The target is a DUF541 domain-containing protein from Nocardioides.

Target sequence: MRTITVVGHGSTRVVPDTAALRVGAAHQGTSLAEALAGASSAGEAVVAVARRHVDAANVSSRDLSVWPAHDHGGRPAGFQARHGYTILCPDLALAGKIVTELATEVGDRLQVDGVTLEVADTAAAEVGAREAAYADALARASHLAALAGVRLGEVRAVVEGGAAGPMTGGPEALARRDVSFEPGQSTLSQTLTVTWSVT

Starting nanobody, numbered sequentially: EVQLVESGGGVVQPGGSLRLSCAASGFWFFLFAMSWVRQAPGKGPEWVSSISKTGGTTYYADSVKGRFTISRDNSKNTLYLQMNSLRPEDTALYYCARENRRQTGYYDKSSQGTLVTVSS

A model of the two together, with the target as the first chain:
């Protein structure tokens, strides 16, 4: 059986609409128990701030860690505890407000690990990228059939390749006195491997 | 781009005063603890002073306690070091540094430095 197999490439432009805030609540105490209690208290403040702006489903705990602390001279200074959180902000302007309120209300116990800009729902973009990938595969296969002096027949196989996800942004790149985020544009990509029979 | 640019160095007589400034840009200054570090000619770096994110807590090396005051203005993205009662042993290149959140005394960005010379 004679066939033509090609890899089609397709993409769709997407604009990030959601910010993922990765933050921590940290406290240094003279004992392990004090450090953990202080981190828990700071974490409650993080959650309280976040819950004023986003639903509970958008606030998640990540990790809790504790380690020995040292002063600036390198001498033992008790323990540091940290509770990590992810806050999903579906409005980029809201994300800046949340970071500012966290900095004010959690203060020195706040840590910000980073902010990434994401696309919350990629379903429509995935459909568009897949459609473009198939059109590209068909165009490539049609051209090859013409070069080979054959006619393109029925589709024999379609194999979906891996998708490349949308992109990220960082807080240092956008830093100002007032916290703000600029999403830019990203690309969601798909590949399809398609096989046609030929006559 | 992350930048730290210091100023205010110079030559002063013993007992005199200087005020150093460090202007920060390219990052959220208010989220970072900051430090001053100095390096005397032919010697290794010596930690001088640190200040918490909010400015609520300050720390000093024993050699400068009572003479130096660290401060910050988060609305201007600026770190300061007021140096009083200066001594010849304070002669050094002074630079500001952004503290790494994971470990006290580790810095992930520093300025190039400004020279302070204390001599009669």
């Amino acid at each position: 059986m004679r066939t033509i197999t090609v890899v089609g490439h397709g993409s769709t432009r997407v604009v990030p609409d959601t910010a993922a805030l990765r933050v921590g609540a940290a406290h240094q105490g003279t004992s392990l128990a004090e450090a953990l209690a202080g981190a828990s208290s700071a974490g409650e403040a993080v959650v309280a701030v976040a819950r004023r702006h986003v639903d509970a489903a958008n606030v998640s705990s990540r990790d809790l860690s504790v380690w020995p602390a040292h002063d600036h001279g390198g001498r033992p200074a008790g323990f540091q505890a940290r509770h990590g959180y992810t806050i999903l902000c579906p409005d980029l302007a809201l994300a800046g407000k949340i970071v500012t309120e966290l900095a004010t209300e959690v203060g020195d116990r706040l840590q910000v690990d980073g902010v990434t800009l994401e696309v919350a729902d990629t379903a429509a973009a995935e459909v568009g990228a897949r459609e473009a990938a198939y059109a590209d595969a068909l165009a490539r296969a049609s051209h090859l059939a013409a070069l080979a002096g054959v006619r393109l027949g029925e589709v024999r196989a379609v194999v979906e390749g891996g998708a490349a996800g949308p992109m990220t942004g960082g807080p240092e790149a956008l830093a100002r006195r007032d916290v703000s985020f600029e999403p830019g544009q990203s690309t969601l990509s798909q590949t399809l491997t398609v096989t046609w029979s030929v006559t | 781009e992350v930048q730290l640019v210091e100023s205010g160095g110079g030559v002063v007589q013993p007992g005199g005063s200087l005020r150093l400034s460090c202007a920060a840009s390219g990052f959220w200054f208010f989220l970072f603890a900051m430090s001053w570090v100095r390096q005397a000619p032919g010697k290794g770096p010596e930690w001088v002073s640190s200040i918490s994110k909010t400015g609520g807590t300050t720390y000093y090396a024993d050699s400068v306690k009572g003479r130096f005051t660290i401060s910050r203005d988060n609305s201007k993205n600026t770190l300061y070091l007021q140096m009083n009662s200066l001594r010849p042993e304070d002669t050094a290149l002074y630079y500001c540094a952004r503290e790494n959140r994971r470990q006290t005394g580790y810095y992930d960005k520093s300025s190039q430095g400004t020279l302070v010379t204390v001599s009669s």

Every structure and binding outcome here comes from computation, and nothing has been measured.

## Design 1

Problem: Binder Ser50 and Ser52 hydrogen-bond to target His72 and Asp108, respectively, while binder Arg101 grazes target Gln111 and Asp113. What does S50F+S52H+R101F do?

Solution: It is predicted to destabilize the complex, so the starting nanobody remains the template. Phe101 settles against target Arg82, Gln111 and Asp113, but losing both serine hydrogen bonds may outweigh that gain.

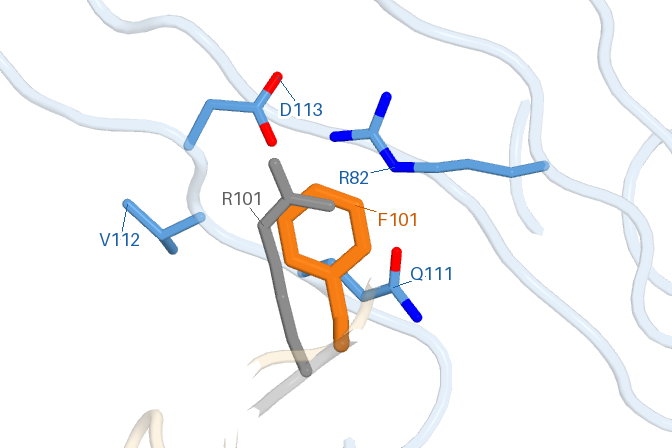
R101F beside target Arg82, Gln111 and Asp113, with the old side chain gray, the new one orange and target residues blue. Only one of the repeated predictions is pictured each time, with dashes for its possible hydrogen bonds; only those that persist from model to model count as bonds in the text.

## Design 2

Problem: Binder Ser52 and Thr54 hydrogen-bond to target Asp108, and binder Arg101 makes little contact. How does S52K+T54S+R101Q fare?

Solution: This design is predicted to stabilize the complex and becomes the template. Gln101 lies against target Gln111 and forms backbone-mediated hydrogen bonds with it and Val112. Securing that strand probably offsets the two lost side-chain bonds to Asp108.

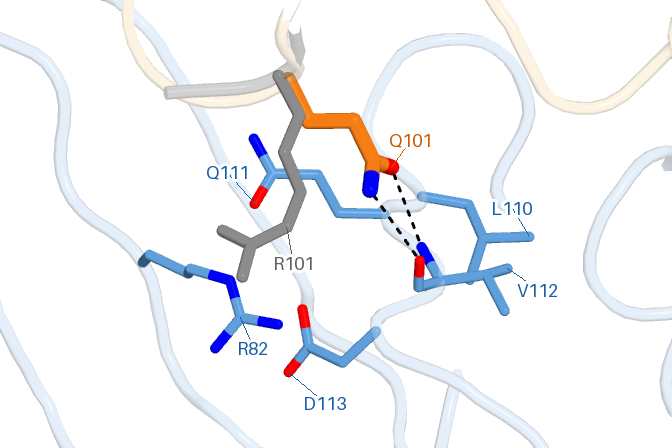
R101Q beside target Gln111, Val112 and Asp113.

## Design 3

Problem: Binder Phe30 touches target Ala103 and Val179, while binder Lys53 bonds to the target backbone at Asp108 and Leu110. What follows from F30W+K53R?

Solution: The pair is predicted to destabilize the complex and is dropped. Trp30 reaches target Val99 and Arg177, and Arg53 forms a salt bridge with target Asp108. However, binder Ser54 and Ser75 lose backbone hydrogen bonds, suggesting that the added bulk shifts the loops.

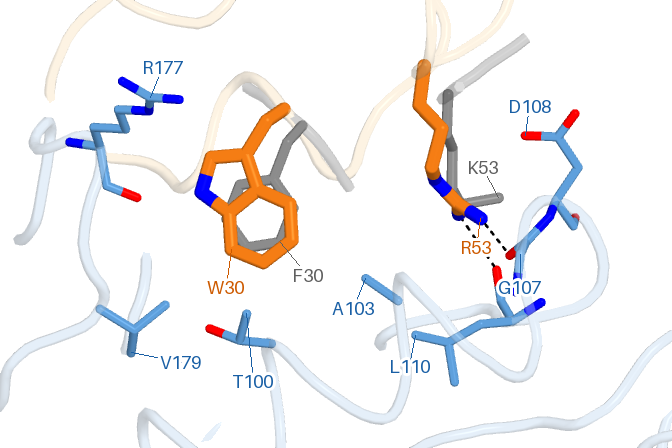
F30W+K53R near target Ala103, Asp108, Arg177 and Val179.

## Design 4

Problem: Binder Lys53 bonds to target Asp108 and Leu110, while binder Ser54 holds Asp108 through its own backbone only. What about K53Q+S54T?

Solution: These edits are predicted to stabilize the complex, and both enter the template. Gln53 keeps bonds to both partners and rests against Asp108. The restored Thr54 regains its side-chain bond and its contact with target Gly107 and Asp108, probably tightening the fit around this loop.

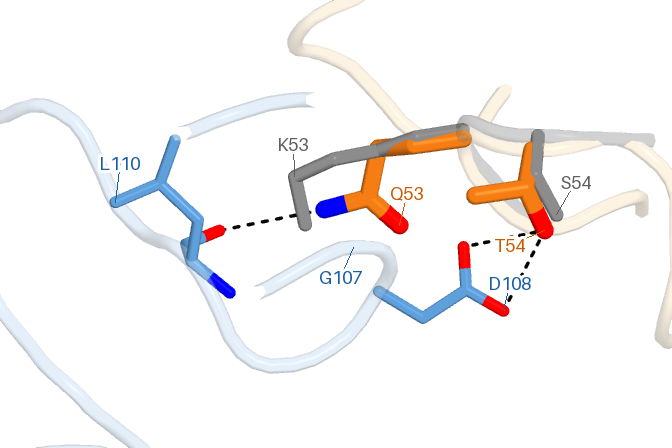
K53Q+S54T beside target Gly107, Asp108 and Leu110.

## Design 5

Problem: Binder Gln53 and Thr54 grip target Asp108, which binder Thr57 only brushes. How does Q53W+T54H+T57N compare?

Solution: It is predicted to destabilize the complex severely, and the template stands. The binder cannot be placed reliably, so crowding by the two new rings is only a guess.

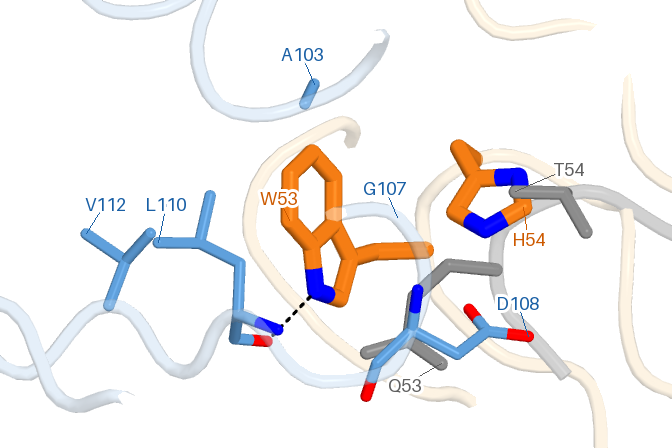
Q53W+T54H near target Gly107, Asp108 and Leu110.

## Design 6

Problem: Binder Phe27 has no consistent partner, Leu31 touches target Val99 and Val112, and Thr54 bonds to target Asp108. What does F27E+L31Y+T54A change?

Solution: Strong destabilization of the complex is predicted, so the edits are discarded. Tyr31 adds contacts with target Ala103 and Leu110, while Glu27 skims target Ala173. The cost may come from Ala54 lacking a hydroxyl for Asp108, and from binder Arg102 losing its salt bridge to target Asp113.

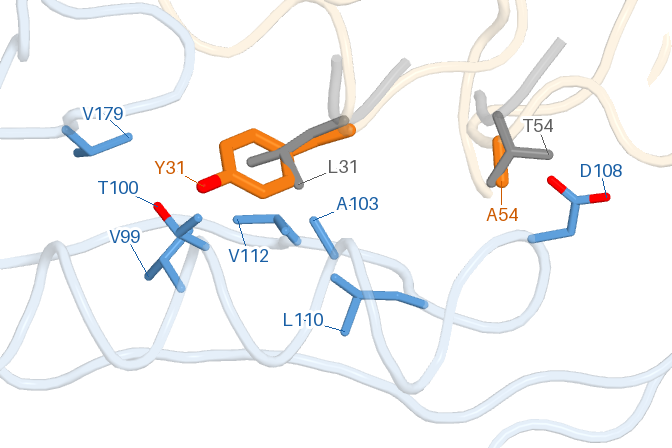
L31Y+T54A among target Val99, Ala103, Asp108 and Val112.

## Design 7

Problem: Binder Phe27 makes no lasting contact, whereas Gln53 bonds to target Asp108 and Leu110. Where does F27Y+Q53Y lead?

Solution: The tyrosines are predicted to destabilize the complex greatly, and neither is kept. No dependable binding arrangement emerges to explain why, although position 53 may lack room for a ring.

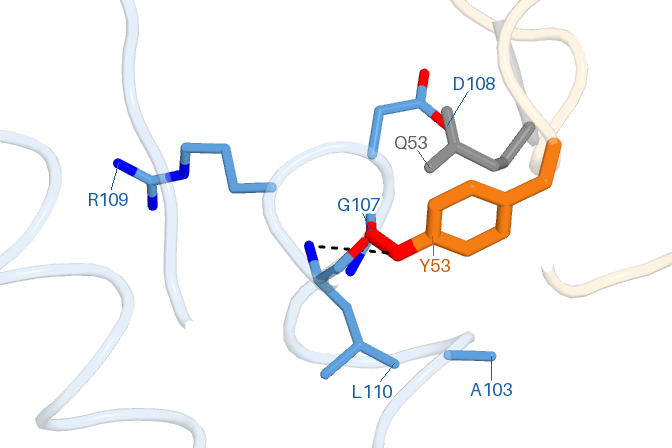
Q53Y near target Gly107, Asp108 and Leu110.

## Design 8

Problem: Binder Thr54 sits against target Gly107 and Asp108. Binder Arg102 pairs with target Asp113 but lies beside the target's similarly charged Arg82. What happens with T54G+R102Y?

Solution: Together they are predicted to destabilize the complex, leaving the template unchanged. Tyr102 touches target Arg82 and Gln111 and hydrogen-bonds to Asp113. Gly54 keeps only its backbone bond, and binder Gln53 loses its bond to target Leu110. That looser grip may outweigh any relief from charge repulsion.

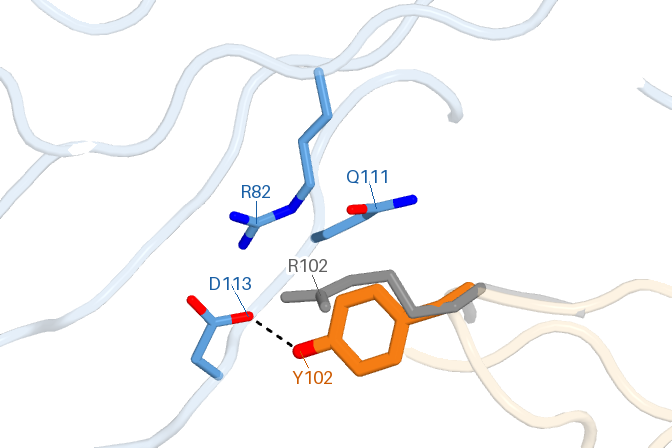
R102Y beside target Arg82, Gln111 and Asp113.

## Design 9

Problem: Binder Trp28 nestles among target Val99, Val115, Ala173, Val179 and Phe181. Binder Thr54 holds target Asp108, and Gln101 holds target Gln111 and Val112. What is the effect of W28F+T54N+Q101G?

Solution: The design is predicted to destabilize the complex sharply and is set aside. Phe28 reaches only target Ala175, Val179 and Phe181, Asn54 hardly meets Asp108, and Gly101 retains just a backbone bond to Gln111. Several anchors seem to weaken at once.

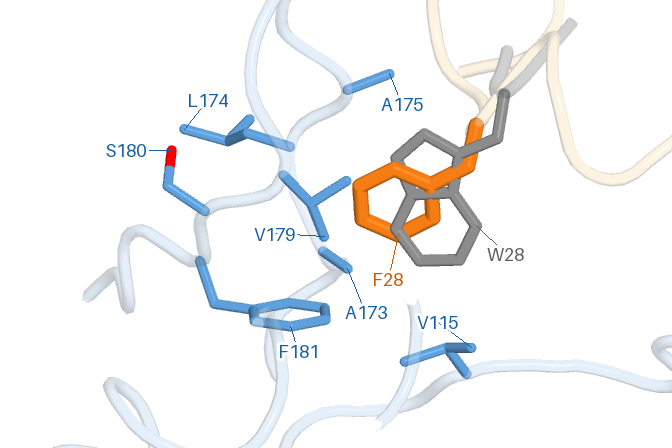
W28F among target Val115, Ala175, Val179 and Phe181.

## Design 10

Problem: Binder Trp28 covers that hydrophobic patch, Gln53 bonds to target Asp108 and Leu110, and Glu99 bonds to target His72. How does W28I+Q53W+E99Y do?

Solution: It is predicted to destabilize the complex heavily, so the template stays. With no trustworthy placement, contacts cannot explain the result, though it again accompanies an aromatic residue at position 53.

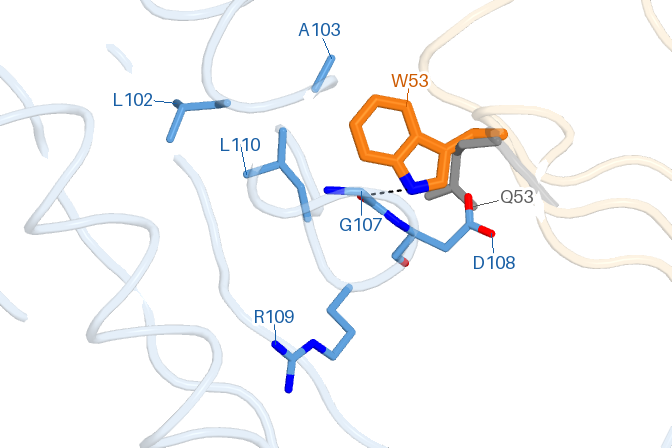
Q53W near target Ala103, Asp108 and Leu110.

## Design 11

Problem: Binder Lys52 leans on target Asp108, Arg98 has no regular target partner, and Arg102 contacts target Arg82 and Asp113. What comes of K52T+R98K+R102Y?

Solution: The combination is predicted to stabilize the complex and becomes the template. Thr52 hydrogen-bonds to Asp108, Tyr102 bonds to Asp113 and touches target Gln111, and Lys98 stays disengaged. The added bond and reduced repulsion from Arg82 may both help, but no edit is isolated.

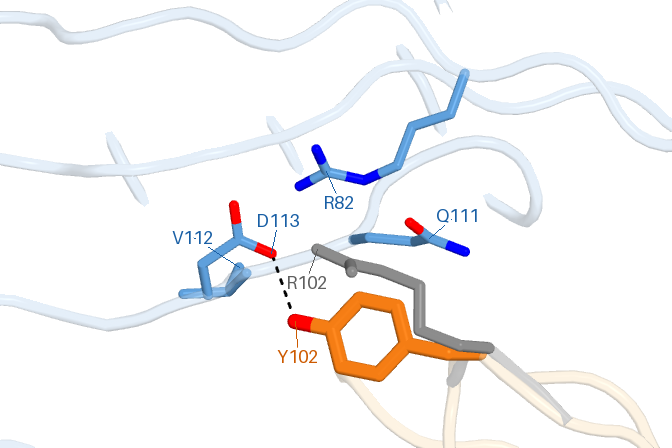
R102Y with target Arg82, Gln111, Val112 and Asp113.

## Design 12

Problem: Binder Thr52 and Thr54 bond to target Asp108, while Gln101 follows the target strand at Gln111 and Val112. What does T52K+T54G+Q101K bring?

Solution: A large destabilization of the complex is predicted, and the template holds. Lys101 preserves the strand bonds. The likelier trouble is at Asp108, which loses hydrogen bonds from both threonine hydroxyls and from binder Gln53.

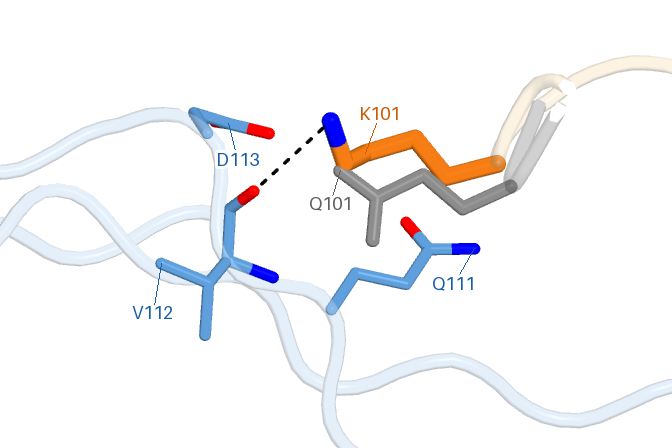
Q101K beside target Gln111, Val112 and Asp113.

## Design 13

Problem: Binder Phe30 touches target Ala103 and Val179, Ser50 bonds to target His72, and Tyr102 bonds to target Asp113. How about F30Y+S50P+Y102R?

Solution: These edits are predicted to destabilize the complex strongly and are not retained. Tyr30 loses Val179, Pro50 loses the His72 bond, and Arg102 regains its salt bridge at the price of sitting beside target Arg82. Any of these could contribute.

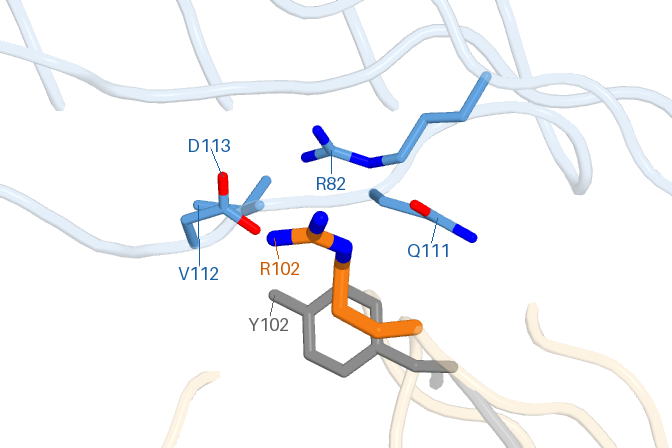
Y102R beside target Arg82, Gln111 and Asp113.

## Design 14

Problem: Binder Thr52 and Thr54 engage target Asp108, and Gln101 engages target Gln111 and Val112. What results from T52H+T54Y+Q101V?

Solution: The template stays, because this design is predicted to destabilize the complex severely. Its contacts are too uncertain to read, but rings may fit poorly where small hydroxyl side chains meet Asp108.

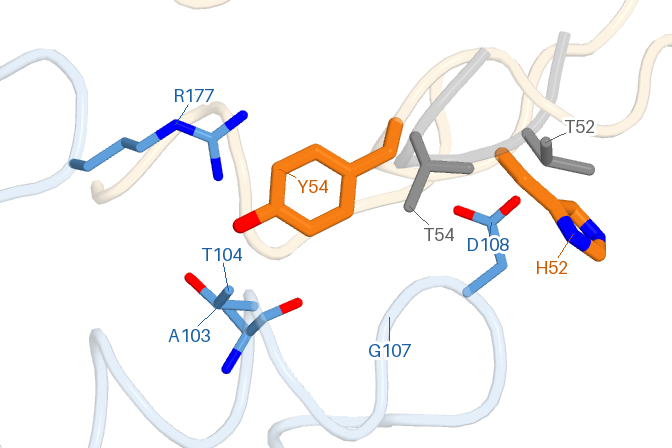
T52H+T54Y near target Ala103, Gly107 and Asp108.

## Design 15

Problem: Binder Phe30 contacts target Ala103 and Val179, Leu31 contacts target Val112, and Tyr59 contacts target His72. How does F30I+L31P+Y59T fare?

Solution: It is predicted to destabilize the complex greatly and is dropped. Pro31 touches target Val99 and Val112, but Ile30 loses Val179 and Thr59 scarcely reaches His72. New contacts elsewhere apparently cannot replace the aromatic packing, and proline may also strain the loop.

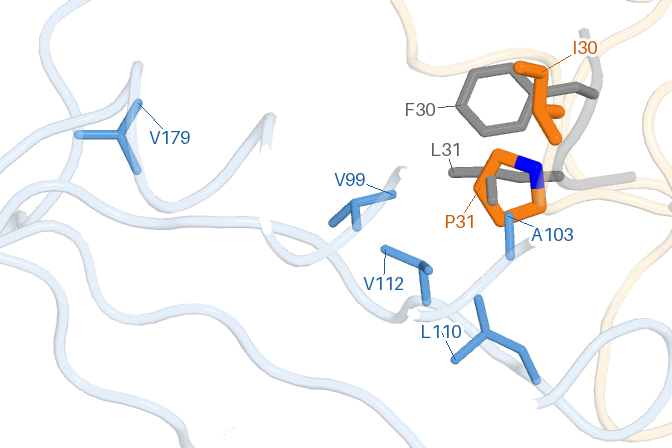
F30I+L31P among target Val99, Ala103, Val112 and Val179.

## What this target wants

The best overall is design 11, which amounts to S52T+K53Q+R98K+R101Q+R102Y. It has a confidently modelled interface and is predicted to stabilize the complex greatly relative to the start.

Final sequence: EVQLVESGGGVVQPGGSLRLSCAASGFWFFLFAMSWVRQAPGKGPEWVSSITQTGGTTYYADSVKGRFTISRDNSKNTLYLQMNSLRPEDTALYYCAKENQYQTGYYDKSSQGTLVTVSS

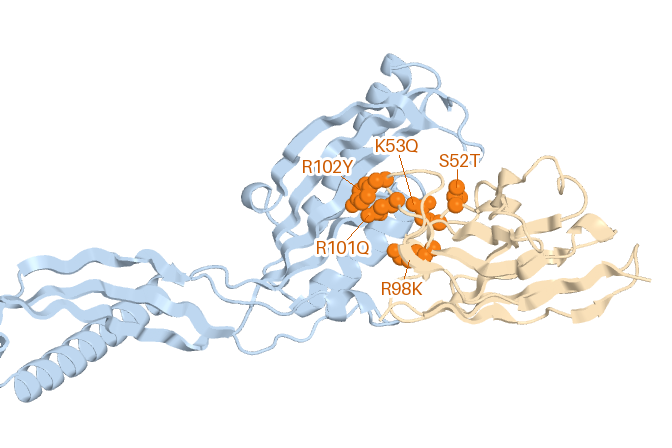
The final complex, with the target pale blue, the binder pale orange and side chains that differ from the start as orange spheres.

The predictions favor binder Trp28, Phe30 and Leu31 on the target's hydrophobic surface, which includes Val99, Ala103, Val112, Val179 and Phe181. Around target Asp108, they favor neutral hydrogen bonders: threonines at binder positions 52 and 54, with Gln53 between them. Binder Gln101 and Tyr102 supply hydrogen bonds and packing along the target strand from Gln111 to Asp113. Target His72 is held by the binder's polar Ser50 and Glu99 and its aromatic Trp47 and Tyr59.

The predictions argue against rings at binder positions 52 to 54, removing the hydroxyl at 50 or 54, shrinking the aromatics at 28, 30 or 59, and perhaps a positive charge beside target Arg82. Since every design combines edits, each preference remains an inference.